Nanobody recognition of a Deinococcus outer membrane protein

A surface that sets aromatic and aliphatic side chains beside polar loops poses a double problem: a binder must cover the hydrocarbon while satisfying the polar groups it takes out of water. Such a site was studied on an outer membrane beta-barrel domain-containing protein from Deinococcus. All structures and binding effects were computed predictions, presumably sensible estimates but never measured.

Target sequence: MMNFLRNAALTALLAAGTSAGAASYIGLYSPLIGVQYQQDLDPQSALRFGAGLPLGSVGGESSSFLLSGDAAYLYRLTAGTSSYVPYLGAGLGLTAFTGTNTTLIFNAGVLLGLEYHFTDRLNTAYEFGFGPAWSPESPTVLFAPSFRVGLNYRL

Starting nanobody: QVQLQESGGGLVQAGGSLRVSCAASGRTGIILQTAWFRQAPGKEREFLAAMNGGGGTNYGDSVRGRFTISRDYAKNSVDLQLDGLRPEDTAVYYCAAHVLELDDGWLVLYRYWGQGTQVTVSS

Predicted starting complex, target first:
Amino acid sequence: MMNFLRNAALTALLAAGTSAGAASYIGLYSPLIGVQYQQDLDPQSALRFGAGLPLGSVGGESSSFLLSGDAAYLYRLTAGTSSYVPYLGAGLGLTAFTGTNTTLIFNAGVLLGLEYHFTDRLNTAYEFGFGPAWSPESPTVLFAPSFRVGLNYRL
Amino acid sequence: QVQLQESGGGLVQAGGSLRVSCAASGRTGIILQTAWFRQAPGKEREFLAAMNGGGGTNYGDSVRGRFTISRDYAKNSVDLQLDGLRPEDTAVYYCAAHVLELDDGWLVLYRYWGQGTQVTVSS
Repeated sequence: MMNFLRNAALTALLAAGTSAGAASYIGLYSPLIGVQYQQDLDPQSALRFGAGLPLGSVGGESSSFLLSGDAAYLYRLTAGTSSYVPYLGAGLGLTAFTGTNTTLIFNAGVLLGLEYHFTDRLNTAYEFGFGPAWSPESPTVLFAPSFRVGLNYRL
Repeated sequence: QVQLQESGGGLVQAGGSLRVSCAASGRTGIILQTAWFRQAPGKEREFLAAMNGGGGTNYGDSVRGRFTISRDYAKNSVDLQLDGLRPEDTAVYYCAAHVLELDDGWLVLYRYWGQGTQVTVSS
């Protein structure tokens, strides 16, 4: 099970290819309390992976909480020297409501964001997304916006 | 904006059976899980059983083998079959649900409770 997630991430990196010297970043993001990893594929393209806790425990006798993971492809609209770098993207997410039973919520979306580079090593990104959220166990599909603020450090 | 209504409680003799039902109305979201709890006077609320939207089930230790949770698709309800009832099973039985909803454009996970249905087991 854990091997599947590790293997899927490795497969995505290999399939997308990376340029020699392409930057890697580790960071935090909100409003989830999470960590993220971003790997540039070339000056404009990147893959980003995140994991976090979007909500606190939702009560009852048994312990239960939400744990989220996501992956995104990002495409920067400029490769210039500006501190501001707009980007587009597409993302997929999975949230597990855990407890005595595990219920899965999937989401997908298109992304529009803006990177601001404080230094060569430190940037923040403001991102809006929109797309469906669903569970295989329900016929209902909810379309919702999303917001993400990330802080990235170049490794 | 989800309302849960329990039904099917009542008085039964020891060794008897009841079926309690939980119906949801006013839904505008995705129901992720429905669960049954009970609370006897002076005791803490006790988990009995849960069912997710795909039919996966889980049971509390005290009721394993006696209570069965199921979905009634015709009534669009989640039912709990109470078998082999004992006087100590006397309690108010509550239905609860976790629902993912849009609230002011944001996805939010809410937990809703029903009002409860009384189950009384006489000796």

Residues were numbered sequentially along each chain, not by an antibody convention. Initially, the binder's CDR1 and CDR3 loops lay over target residues including Phe97, Ile105 and Leu142, while CDR2 met target Thr100 and Asn101.

The first trial, threonine 57 to glutamine in CDR2, left predicted binding essentially unchanged. Both side chains only grazed target Asn101, and the starting design remained the current lead.

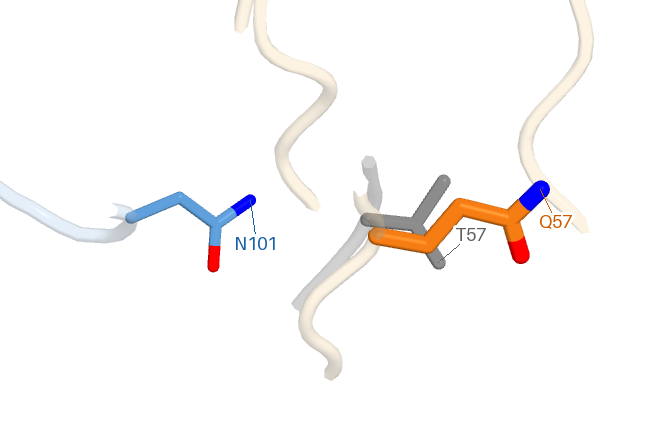
Threonine 57 to glutamine near target Asn101, with the old side chain gray, the new orange and the target blue. These views use one predicted model apiece and draw its polar contacts as dashes; the text follows the consensus of the predictions, so the two can differ.

Changing tyrosine 110 to lysine and arginine 111 to lysine in CDR3 gave a better predicted binder, and both were kept. Position 110 made no lasting contact either way, while position 111 exchanged a hydrogen bond to the target's Gly59 backbone for a marginal contact with Glu61. These contacts did not explain the gain.

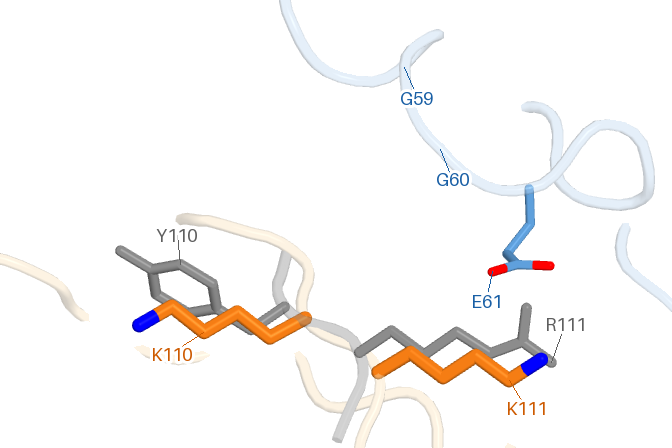
Tyrosine 110 and arginine 111 to lysine, with target Gly59 and Glu61.

Leucine 107 to tyrosine in CDR3 made a poorer predicted binder. Leucine had rested against target Leu142 and Ala144, whereas the variant could not be placed reliably. The ring may have been too bulky.

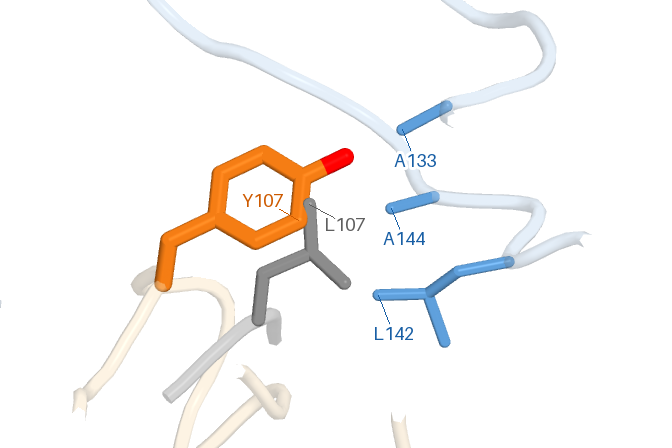
Leucine 107 to tyrosine, with target Leu142 and Ala144.

With glycine 29 to leucine in CDR1 and leucine 109 to aspartate in CDR3, the design was a poorer predicted binder. Position 29 stayed peripheral, while position 109 left target Phe97 for Val58. A carboxylate among nonpolar groups was the likely cost, though it was not tested alone.

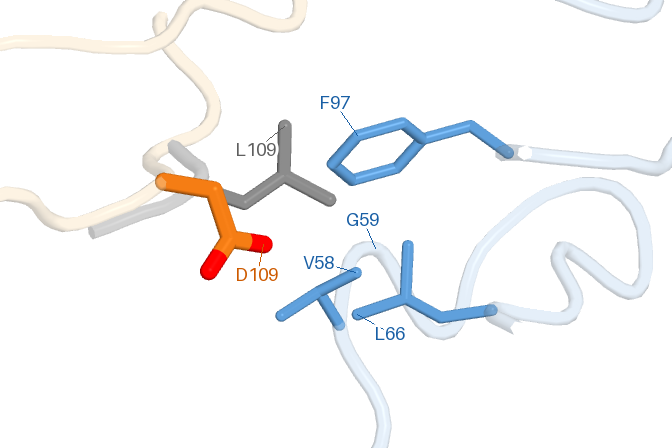
Leucine 109 to aspartate, with target Val58 and Phe97.

Leucine 109 to isoleucine produced a better predicted binder, which became the current lead. Isoleucine retained target Phe97 and added Leu66, suggesting that branching nearer the backbone fitted this patch. Binder Gln33 and Asn58 also gained hydrogen bonds to the target backbone, and Leu100 reached target Leu142.

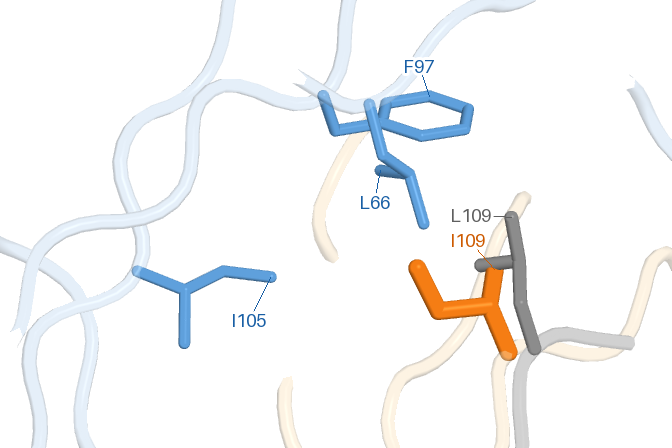
Leucine 109 to isoleucine, with target Leu66 and Phe97.

Glutamine 33 to arginine in CDR1, paired with leucine 107 to proline, yielded a better predicted binder and was carried forward. Arg33 kept glutamine's contacts with target Phe97 and the Asn101 backbone, and replaced a hydrogen bond to Thr100 with bonds to Ser64 and the Thr98 backbone. Pro107 held target Ala144 but released Leu142, while binder Trp106 gained target Ser146 and Phe147. Arginine's reach and multiple donors, proline's rigidity, or both could have helped.

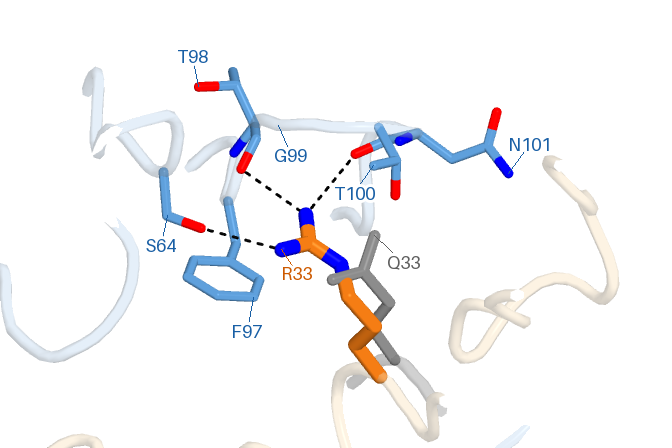
Glutamine 33 to arginine, with target Ser64, Phe97, Thr98 and Asn101.

In CDR2, asparagine 52 to histidine with glycine 54 to leucine gave a far poorer predicted binder. Position 52 lost its hydrogen bond to the target's Thr102 backbone and leaned on Asn101, while Leu54 reached target Leu104 and Pro136. Binder Gly53 gained a hydrogen bond, but Arg33 lost its own, so the added bulk may have shifted the interface.

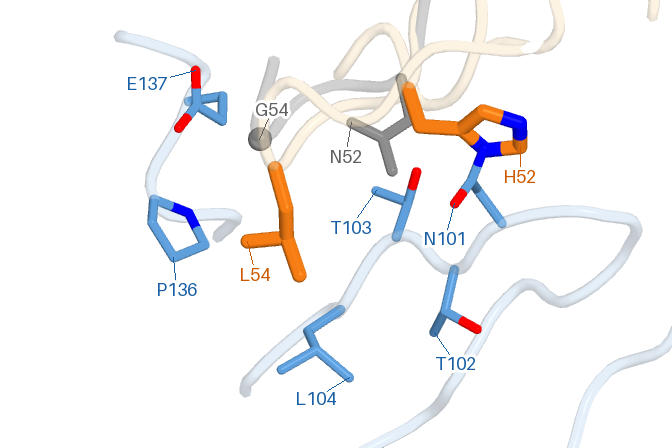
Asparagine 52 to histidine and glycine 54 to leucine, with target Asn101, Leu104 and Pro136.

Arginine 33 to methionine and, in CDR3, leucine 100 to isoleucine made a much poorer predicted binder. Methionine, lacking side-chain donors, kept none of arginine's contacts, and Ile100 only brushed target Ile105 and Leu142, against which leucine had nestled. A salt bridge that binder Lys111 had by then formed with target Glu61 also disappeared.

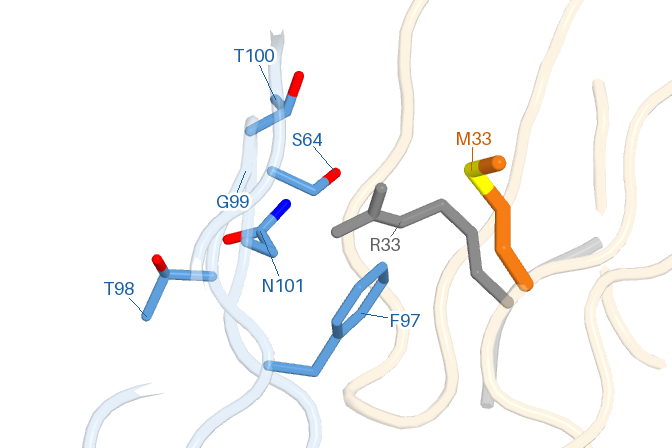
Arginine 33 to methionine, with target Ser64, Phe97 and Asn101.

After glycine 54 to tyrosine and, in CDR3, glutamate 101 to proline, the design was a far poorer predicted binder. The original residues had merely skimmed target Glu137 and Leu142, respectively, and the variant had no dependable placement. Contacts offered no explanation, although either substitution could have distorted its loop.

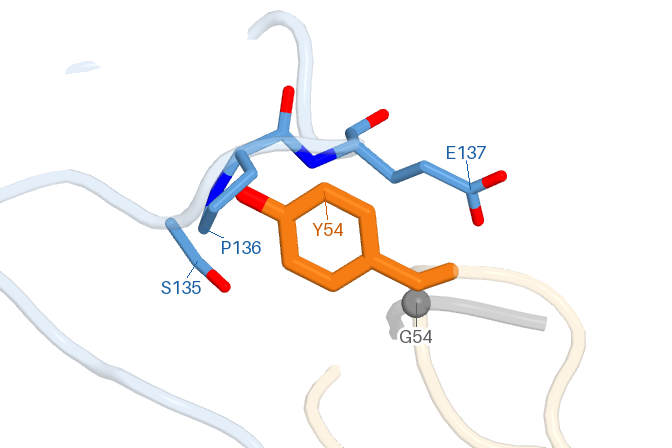
Glycine 54 to tyrosine, overlaid on the earlier pose, with target Pro136 and Glu137.

Combining leucine 102 to phenylalanine with lysine 111 to arginine in CDR3 gave a much poorer predicted binder. Leu102 had touched target Ala144, and Lys111 had paired with target Glu61. The new arrangement was uncertain, leaving crowding by the ring only a conjecture.

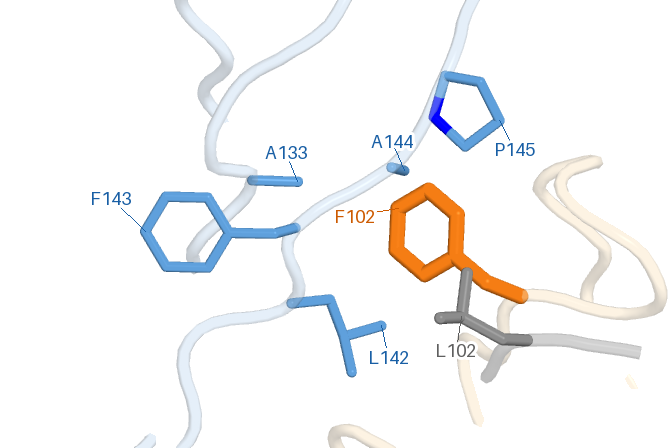
Leucine 102 to phenylalanine, overlaid on the earlier pose, with target Leu142 and Ala144.

Alanine 50 to threonine and asparagine 52 to threonine in CDR2 made neither a better nor a poorer predicted binder, and were not retained. Both threonines met target Asn101, Thr50 closed on target Thr100, and binder His98 hydrogen-bonded to target Glu61. These gains perhaps balanced the lost bond to the target's Thr102 backbone.

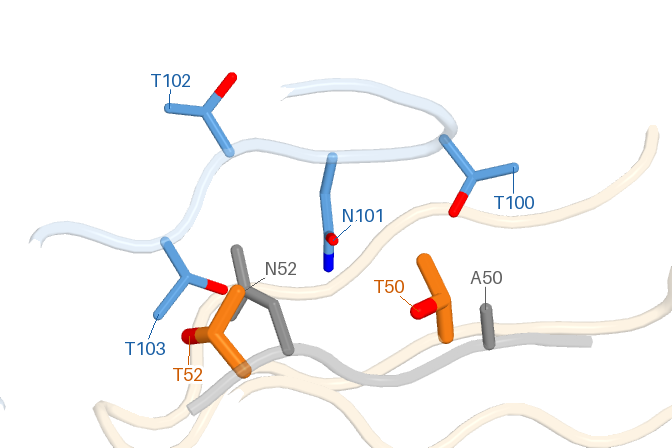
Alanine 50 and asparagine 52 to threonine, with target Thr100 through Thr103.

Histidine 98 to lysine with glycine 105 to isoleucine, both in CDR3, produced a far poorer predicted binder. Lys98 kept histidine's contacts and added a salt bridge to target Glu61, and Ile105 covered target Pro145 and Phe147. However, binder Trp106 lost target Pro145 and Ser146, and Arg33 lost its bond to target Thr98. New contacts apparently displaced more useful ones.

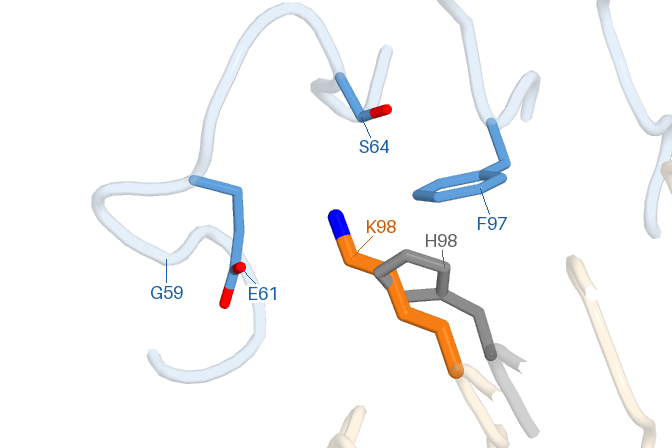
Histidine 98 to lysine, with target Glu61 and Phe97.

Asparagine 52 to glycine and glycine 56 to aspartate in CDR2 gave a better predicted binder, the new current lead. Asp56 preserved the backbone hydrogen bond to target Asn101, added another bond to that residue, and took over Asn52's bond to the target's Thr102 backbone. Binder Gly53 gained a backbone bond to target Thr103. Gly52 plausibly made room for this network.

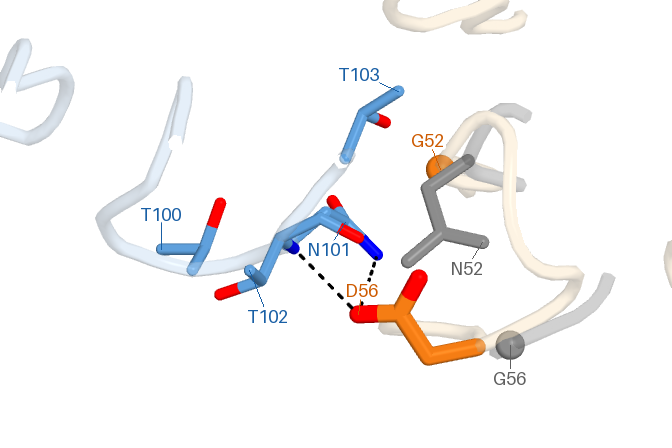
Asparagine 52 to glycine and glycine 56 to aspartate, with target Asn101 through Thr103.

Leucine 32 to serine in CDR1, alone, made a far poorer predicted binder. The backbone hydrogen bond to target Thr103 survived, but contact with Phe97 and Ile105 vanished, and neighboring Arg33 lost target Ser64, Phe97 and Asn101. Leucine probably both covered the nonpolar surface and positioned its neighbor.

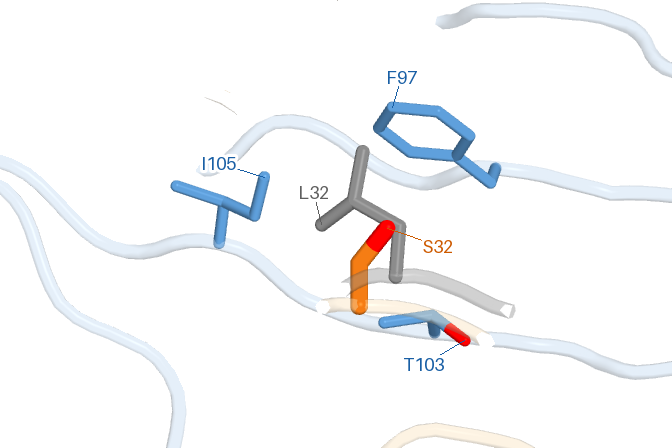
Leucine 32 to serine, with target Phe97, Thr103 and Ile105.

Isoleucine 30 to valine in CDR1, with leucine 100 to methionine, left a much poorer predicted binder. Ile30 had fitted against target Trp134, Thr140 and Leu142, and Leu100 against Ile105 and Leu142. The variant could not be positioned with confidence, which suggested that hydrophobicity without the matching shape was insufficient.

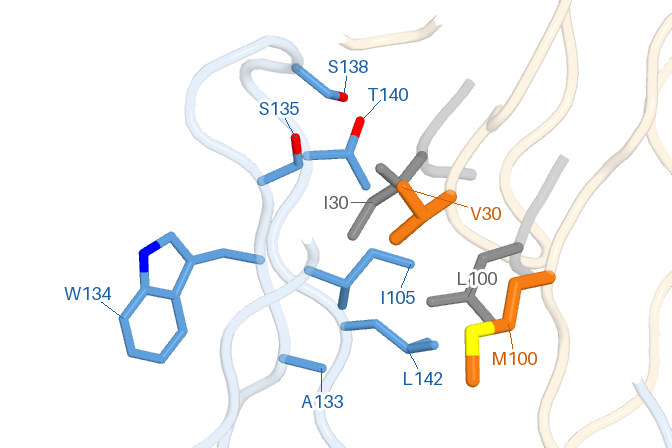
Isoleucine 30 to valine and leucine 100 to methionine, with target Ile105, Trp134 and Leu142.

The best design carried Arg33, Gly52, Asp56, Pro107, Ile109, Lys110 and Lys111. It was a far better predicted binder than the start, with a confidently modelled interface.

Final sequence: QVQLQESGGGLVQAGGSLRVSCAASGRTGIILRTAWFRQAPGKEREFLAAMGGGGDTNYGDSVRGRFTISRDYAKNSVDLQLDGLRPEDTAVYYCAAHVLELDDGWPVIKKYWGQGTQVTVSS

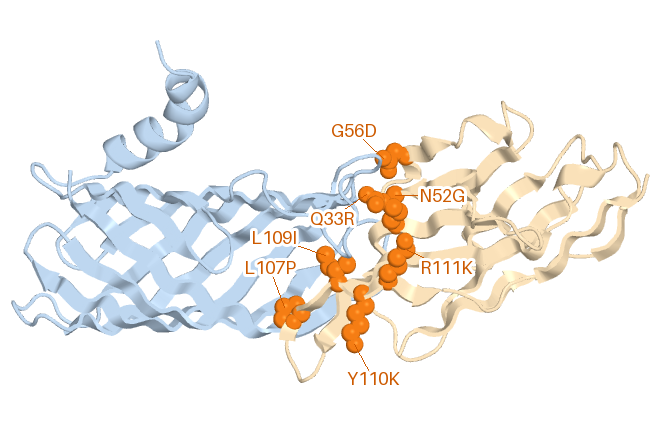
The final complex, with the target pale blue, the binder pale orange and substituted side chains as orange spheres.

The predictions favored closely fitted aliphatic residues at binder positions 30, 32, 100 and 109, covering the target surface around Phe97, Ile105 and Leu142, with the clearest evidence for Leu32 and Ile109. Binder Leu102, Trp106 and a compact Pro107 covered target Ala144 through Phe147. At the polar margin, paired substitutions favored a long hydrogen-bond donor at binder position 33, an acceptor at 56 with glycine at 52, and Lys111 near target Glu61. Serine at 32 and tyrosine at 107 were disfavored, as were combinations that put charge at 109, added bulk at 54, 102 or 105, reshaped Leu100, or disturbed the hydrogen bonds of Arg33.